# Reshaping a nanobody against a glutaredoxin family protein

The target is a glutaredoxin family protein from Bacillaceae.

Target sequence: MEQVTLFTITSCIDCYKMKQHLKVRNIPFVEVNVMEQPERLKDLIKVAGECQVPFLLKGKEVLFLEDLS

Starting nanobody, numbered sequentially along the chain: QVQLVESGGGLVQTGDSLRLSCAASGRFPDAGTMGWFRQAPGKERELVAAITWVGRETYYADFAKGRFTISRDNAKNMLYLRMSSLKPEDTAVYYCAAVLFWKKDGKPYISIYWGQGTQVTVSS

Predicted starting complex, target first:
Amino acid sequence: MEQVTLFTITSCIDCYKMKQHLKVRNIPFVEVNVMEQPERLKDLIKVAGECQVPFLLKGKEVLFLEDLS
Amino acid sequence: QVQLVESGGGLVQTGDSLRLSCAASGRFPDAGTMGWFRQAPGKERELVAAITWVGRETYYADFAKGRFTISRDNAKNMLYLRMSSLKPEDTAVYYCAAVLFWKKDGKPYISIYWGQGTQVTVSS
Repeated sequence: MEQVTLFTITSCIDCYKMKQHLKVRNIPFVEVNVMEQPERLKDLIKVAGECQVPFLLKGKEVLFLEDLS
Repeated sequence: QVQLVESGGGLVQTGDSLRLSCAASGRFPDAGTMGWFRQAPGKERELVAAITWVGRETYYADFAKGRFTISRDNAKNMLYLRMSSLKPEDTAVYYCAAVLFWKKDGKPYISIYWGQGTQVTVSS
């Protein structure tokens, strides 16, 4: 099963809401704060162009909360 | 709109030092992450080093530790990679990349930008 990774920034209300939604749905995830973890730049380049934060990455696929039903 | 232009590549000998520069133009937000990737012929592009300018966190790939130094001049919008003790296996096209953090209507976004690359060739 591919790992679900949640990409966040510091002081982000939508990121907090997303984390609460994932926890309520019992969806396991790893949180990556892109402002504090420069090594994750290798993962961020998988996102084409522009993307709203927070978002989820599963393999190469960018997902949002509605994609997880 | 942001543009990244690399410079400083060239042909050098084993053991030499070289400094790559990445000039960034356009509007820059207060926060982001920049880094250097490299791609040798027949290989996938790999992360060399990265730096955030909020918090000043750095990362180096194992092959770069102790030999390469990443730095950023926020006032000039410049990213640097100082490479020392160069080896033939460091031969590659080096790319500057940036992930910039924006806000639109109170919502955070990221934008991703790449430079065109600069060739570094290390002869034995």

All structures and binding effects here are model predictions, and experiments might show otherwise.

## Candidate 1

What happens on changing the binder's alanine 50 to lysine and tyrosine 59 to histidine in CDR2, and isoleucine 110 to lysine in CDR3?

The result is a far poorer predicted binder than the start, with no reliable placement. Ala50 originally touches target Pro38 and Leu41, and Ile110 target Cys51 and Phe55, nonpolar surfaces that probably suit lysine badly.

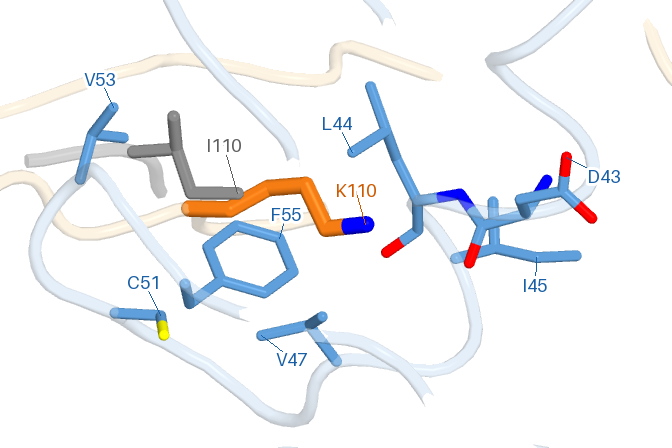
Isoleucine 110 to lysine, overlaid on the earlier pose, with the old side chain gray, the new orange, and target residues including Cys51 and Phe55 blue. Here and below, any dashes link polar atoms that lie close in one sampled model; the text goes by what most predictions agree on, which may be fewer bonds.

## Candidate 2

How about glycine 32 to histidine in CDR1, with valine 99 to leucine, phenylalanine 101 to isoleucine and serine 111 to arginine in CDR3?

This greatly outperforms the start in silico and becomes the running best. His32 reaches target Met35, Leu99 adds target Val34, Ile101 trades target Val34 for Ile9, and Arg111 settles against target Gly49. Better hydrophobic fit is plausible, though no replacement can be credited alone.

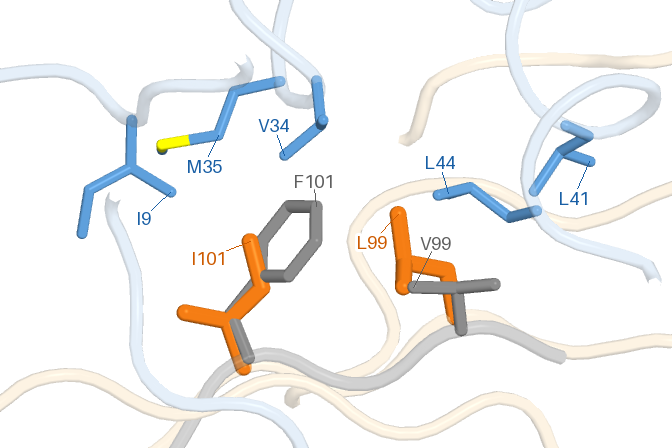
Valine 99 to leucine and phenylalanine 101 to isoleucine, with target Ile9, Val34 and Met35.

## Candidate 3

What follows from isoleucine 101 to tyrosine, tryptophan 102 to histidine, proline 108 to tyrosine and arginine 111 to serine, all in CDR3?

The set is predicted to be damaging. Tyr101 and His102 gain hydrogen bonds, but Tyr108 lacks proline's packing against target Val53, and CDR1 loses target Met35, Pro38 and Leu41. The new bonds apparently do not repay that loss.

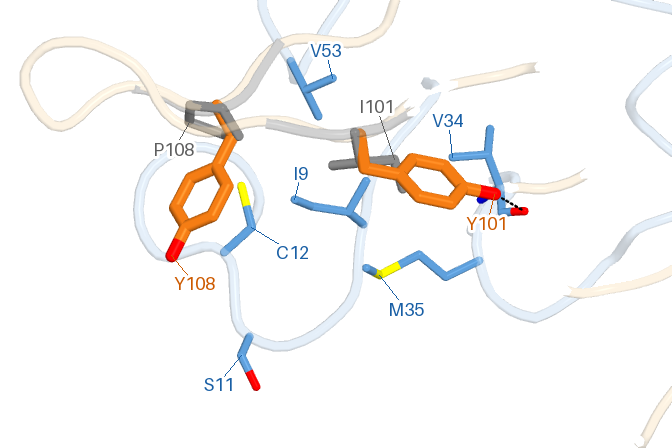
Proline 108 to tyrosine and isoleucine 101 to tyrosine, with target Ile9, Val34 and Val53.

## Candidate 4

How do tyrosine 59 to phenylalanine, proline 108 to threonine and CDR3's isoleucine 112 to proline fare?

They underperform the running best in silico. Contacts at these positions change little, so the cost may lie elsewhere: binder Lys107 loses its salt bridge to target Asp14, and His32 leaves target Met35.

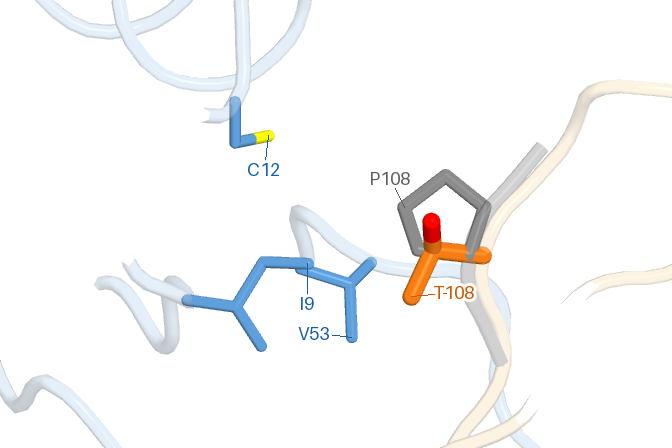
Proline 108 to threonine, with target Ile9 and Val53.

## Candidate 5

What about proline 108 to glycine, isoleucine 110 to methionine and arginine 111 to alanine?

By the model, this candidate is much less likely to bind, and its pose is uncertain. In the running best, this stretch forms backbone hydrogen bonds with target Val53 and Cys51. Exchanging rigid proline for flexible glycine may loosen that pairing.

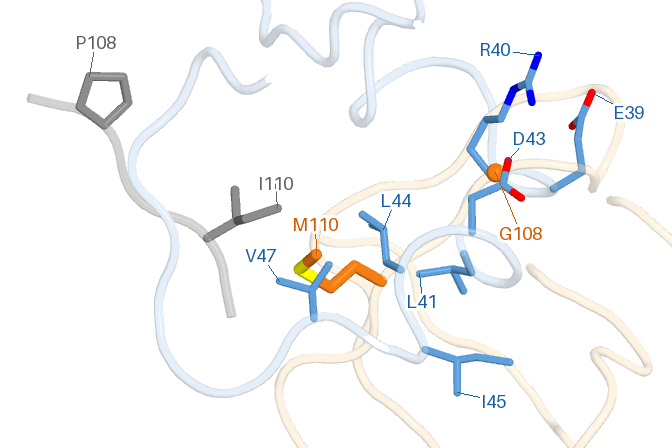
Isoleucine 110 to methionine and proline 108 to glycine, overlaid on the earlier pose, with target Leu41, Leu44 and Ile45.

## Candidate 6

Where do threonine 33 to serine in CDR1, leucine 99 to tyrosine, proline 108 to phenylalanine and isoleucine 112 to valine lead?

They give a design far inferior by the score. Tyr99 hydrogen-bonds to the backbone of target Leu41 but gives up target Val34. Packing against target Met35, Pro38 and Phe55 also thins, which probably matters more than the added bond.

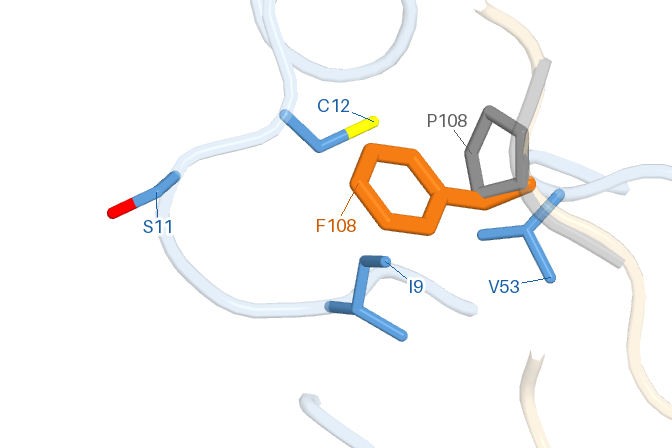
Proline 108 to phenylalanine, with target Ile9 and Val53.

## Candidate 7

What comes of histidine 32 to phenylalanine, with lysine 107 to histidine and isoleucine 112 to phenylalanine in CDR3?

This is a poorer predicted binder. Phe112 gains target Leu41, Leu44 and Ile45, but Phe32 loses target Met35, and His107 offers target Asp14 a hydrogen bond in place of a salt bridge. The losses seem to outweigh the gain.

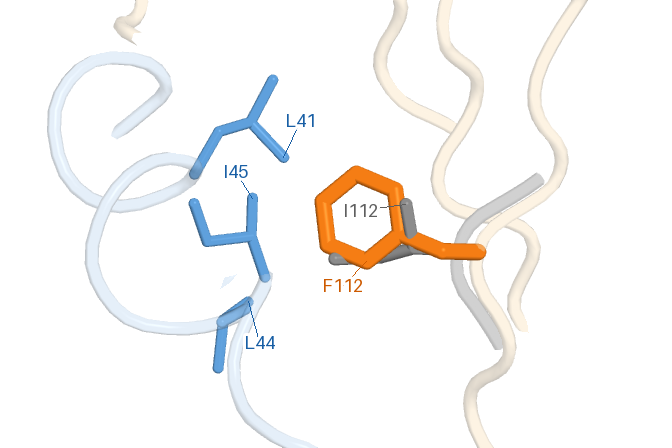
Isoleucine 112 to phenylalanine, with target Leu41, Leu44 and Ile45.

## Candidate 8

What does isoleucine 110 to asparagine do alone?

It is predicted to be severely damaging, leaving no dependable pose. Ile110 rests against target Val53 and Phe55. Asparagine is similar in size but polar, so this patch appears to need a hydrophobic partner.

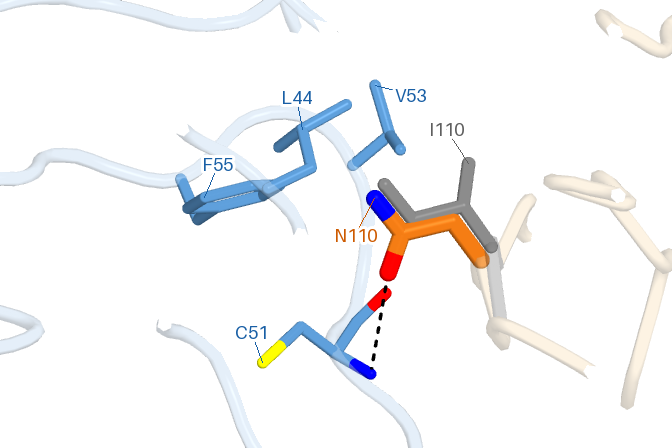
Isoleucine 110 to asparagine, with target Cys51, Val53 and Phe55.

## Candidate 9

How does the binder take glutamate 57 to serine in CDR2, with tyrosine 109 to aspartate and isoleucine 110 to leucine in CDR3?

It underperforms heavily in silico. Ser57 and Leu110 preserve the earlier contacts, whereas Asp109 loses target Cys51 and brings negative charge beside target Glu50. Repulsion may contribute, even though binder Arg111 gains a salt bridge to that glutamate.

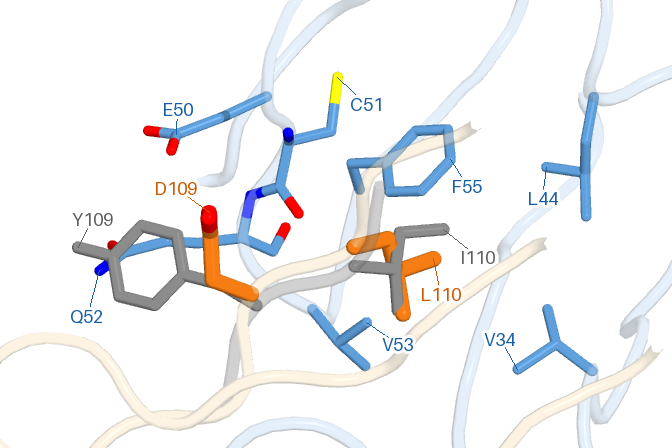
Isoleucine 110 to leucine and tyrosine 109 to aspartate, with target Glu50, Gln52 and Phe55.

## Candidate 10

What does alanine 31 to isoleucine do in CDR1?

The replacement is predicted to be advantageous and joins the running best. Neither side chain touches the target consistently, so contacts do not explain the gain.

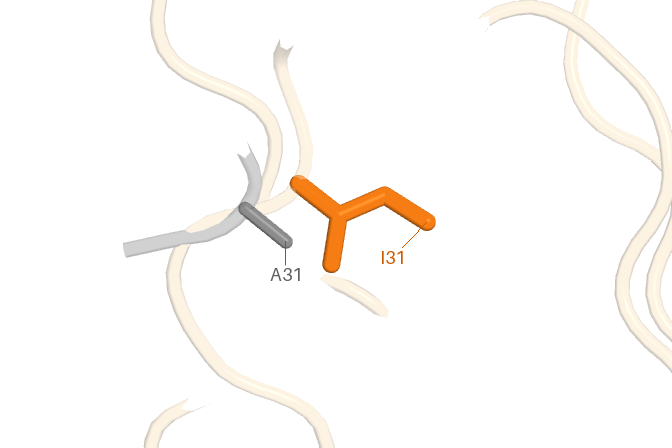
Alanine 31 to isoleucine, with no target residue near enough to draw.

## Candidate 11

What about threonine 33 to asparagine and glycine 35 to aspartate in CDR1, plus tyrosine 59 to arginine and tyrosine 109 to proline?

By the score, this is far inferior to the new running best. The binder shifts, and Pro109 only grazes target Glu50, Cys51 and Gln52, which tyrosine covers. Asn33 and Arg59 swap packing on the target helix for hydrogen bonds to nearby backbone, seemingly a poor exchange.

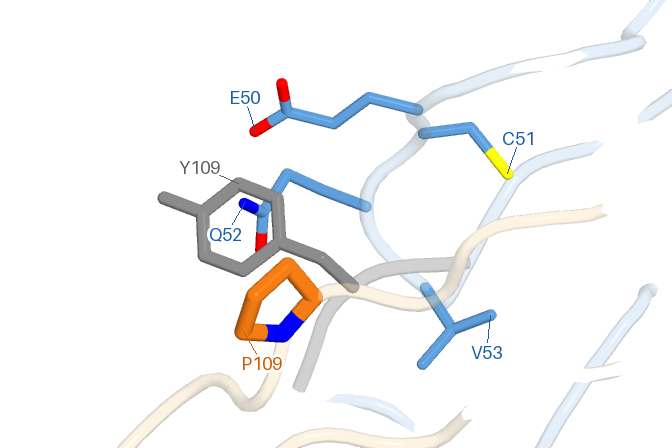
Tyrosine 109 to proline, with target Glu50, Cys51 and Gln52.

## Candidate 12

How do glycine 35 to arginine, tyrosine 59 to phenylalanine, tyrosine 109 to phenylalanine and arginine 111 to glutamate turn out?

The model finds binding much less likely and cannot place the binder reliably. Arg35 may crowd target Leu41, Glu111 may repel target Glu50, and Phe109 lacks a hydroxyl to offer target Gln52.

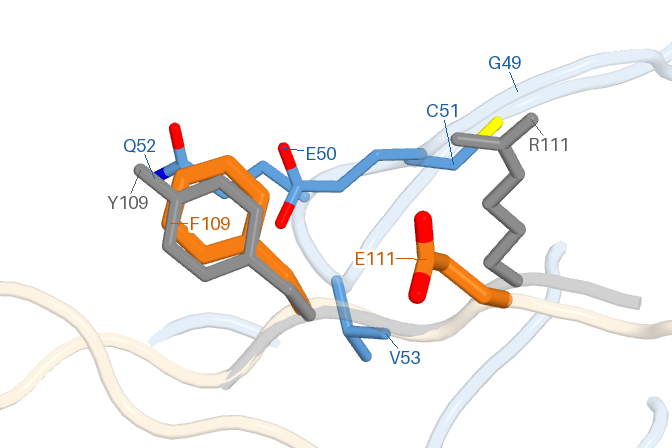
Tyrosine 109 to phenylalanine and arginine 111 to glutamate, with target Gly49, Glu50 and Gln52.

## Candidate 13

What results from threonine 33 to valine, with lysine 104 to arginine, proline 108 to phenylalanine and isoleucine 110 to methionine in CDR3?

These are predicted to be tolerated, about level with the running best, which stays. Val33, Phe108 and Met110 keep most of the nonpolar packing. Arg104 gains a salt bridge to target Glu50, perhaps offset by Tyr109 losing its hydrogen bond to target Gln52.

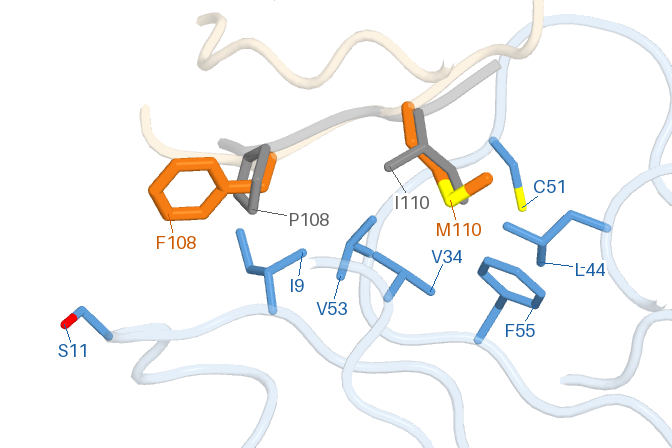
Isoleucine 110 to methionine and proline 108 to phenylalanine, with target Ile9, Val53 and Phe55.

## Candidate 14

Where do tyrosine 59 to phenylalanine, isoleucine 101 to leucine and isoleucine 112 to aspartate leave the design?

It becomes a far poorer predicted binder. Phe59 adds target Pro38, but Leu101 moves from target Met35 to Ile9, and binder His32, Thr33 and Leu99 lose packing. Asp112 also puts charge near nonpolar target Val47, probably at a cost.

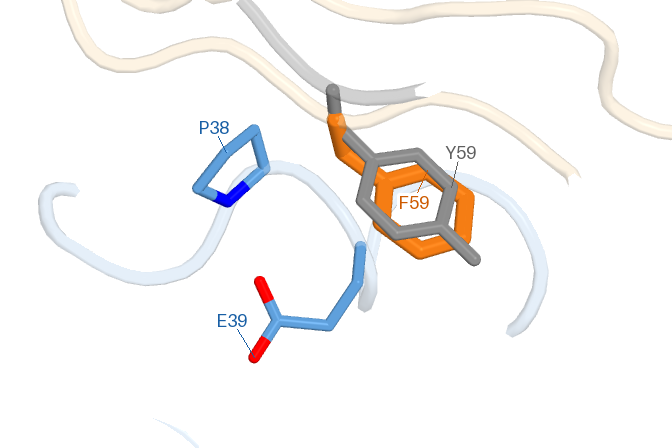
Tyrosine 59 to phenylalanine, with target Pro38 and Glu39.

## Candidate 15

What happens with leucine 99 to phenylalanine, lysine 107 to asparagine and isoleucine 110 to asparagine?

The candidate greatly underperforms in silico and has no trustworthy pose. Asn110 could account for this, as in candidate 8, so the effects of enlarging binder position 99 and removing the charge facing target Asp14 remain unresolved.

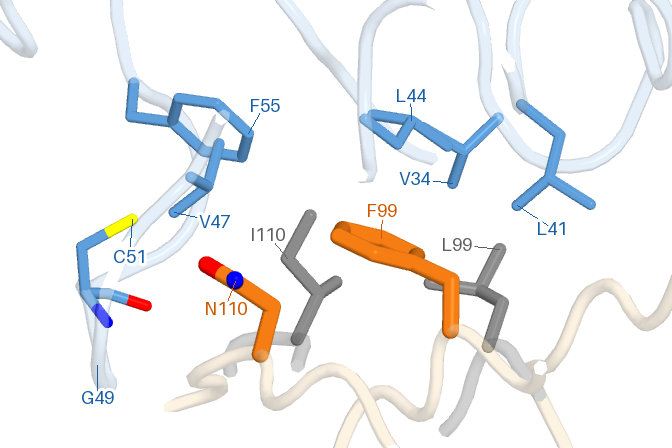
Isoleucine 110 to asparagine and leucine 99 to phenylalanine, with target Val34, Leu44 and Phe55.

## Candidate 16

How about isoleucine 51 to phenylalanine and threonine 58 to serine in CDR2, with leucine 99 to phenylalanine and isoleucine 110 to lysine?

Together they are predicted to be highly damaging, and no convincing complex emerges. The original CDR2 residues only skim target Pro38. Suspicion falls more on Lys110, a charge where isoleucine meets target Val34, Val53 and Phe55.

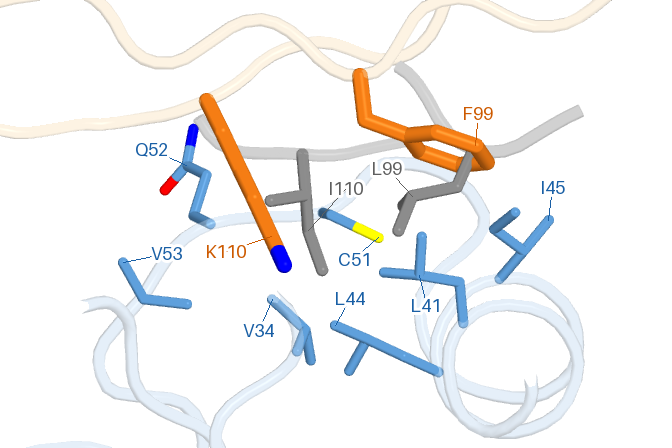
Isoleucine 110 to lysine and leucine 99 to phenylalanine, with target Val34, Leu44 and Val53.

## Candidate 17

What comes of threonine 52 to tryptophan and arginine 56 to glycine in CDR2, with lysine 104 to arginine?

This is a better predicted binder and becomes the running best. The broad ring of Trp52 covers target Gln37 as well as Pro38, and Arg104 forms a salt bridge with target Glu50 where lysine has no steady partner. Position 56 makes no lasting contact either way. Both gains may help, but neither is isolated.

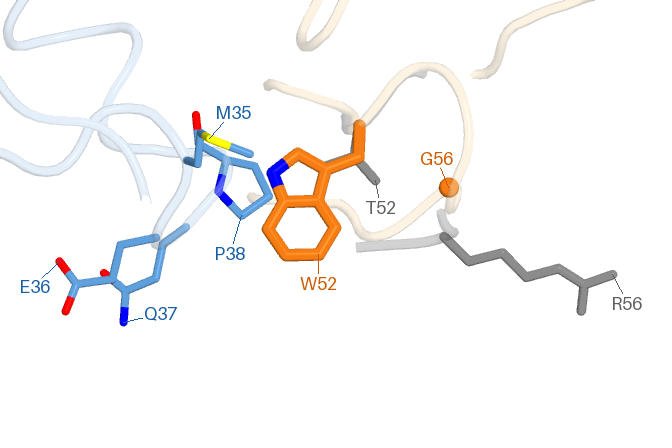
Threonine 52 to tryptophan and arginine 56 to glycine, with target Gln37 and Pro38.

## Candidate 18

How do alanine 50 to aspartate, glutamate 57 to aspartate, lysine 107 to threonine and isoleucine 112 to lysine fare?

They are far inferior by the score. The shorter Asp57 loses target Pro38, and Thr107 loses the salt bridge to target Asp14. Asp50 and Lys112 press charges against target Pro38 and Leu44, probably unfavorably despite the lysine's new hydrogen bonds to target backbone.

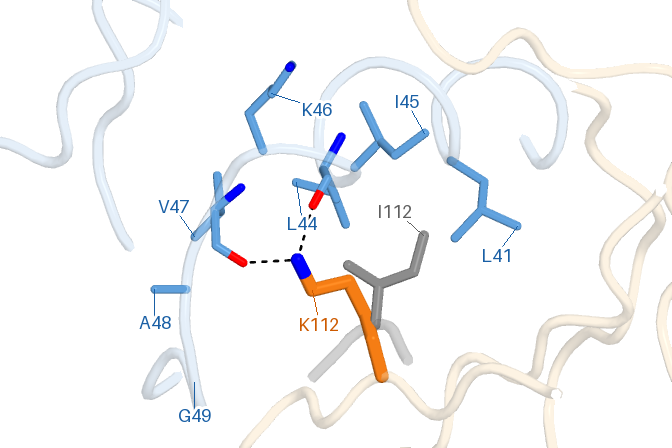
Isoleucine 112 to lysine, with target Leu41, Leu44 and Val47.

## What the target asks of a binder

The overall best is candidate 17, which also carries the replacements from candidates 2 and 10 and is a far better predicted binder than the start.

Final sequence: QVQLVESGGGLVQTGDSLRLSCAASGRFPDIHTMGWFRQAPGKERELVAAIWWVGGETYYADFAKGRFTISRDNAKNMLYLRMSSLKPEDTAVYYCAALLIWKRDGKPYIRIYWGQGTQVTVSS

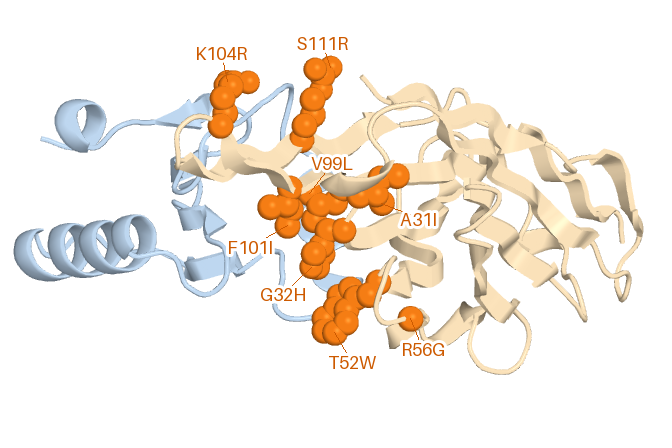
The final complex, with the target pale blue, the binder pale orange and side chains that differ from the start as orange spheres.

The predictions favor a CDR3 whose backbone pairs with target Val53 and Cys51 through positions 108 and 110. The clearest requirement is a hydrophobic side chain at binder position 110, facing target Val34, Val53 and Phe55. Isoleucine serves, and methionine is tolerated in one combination.

The other preferences rest mostly on grouped replacements. They favor aliphatic Leu99, Ile101 and Ile112 against target Val34, Met35, Leu41 and Leu44, with His32 on target Met35, Trp52 over target Pro38 and Tyr109 along target Glu50 to Gln52. Framework Phe37, Leu47 and Trp114, never varied, cover the target helix, while positive Lys107 and Arg104 meet target Asp14 and Glu50.

The predictions disfavor polar or charged residues at binder position 110, charges against the other nonpolar patches, acidic residues beside target Glu50, and hydrogen bonds gained at the expense of packing.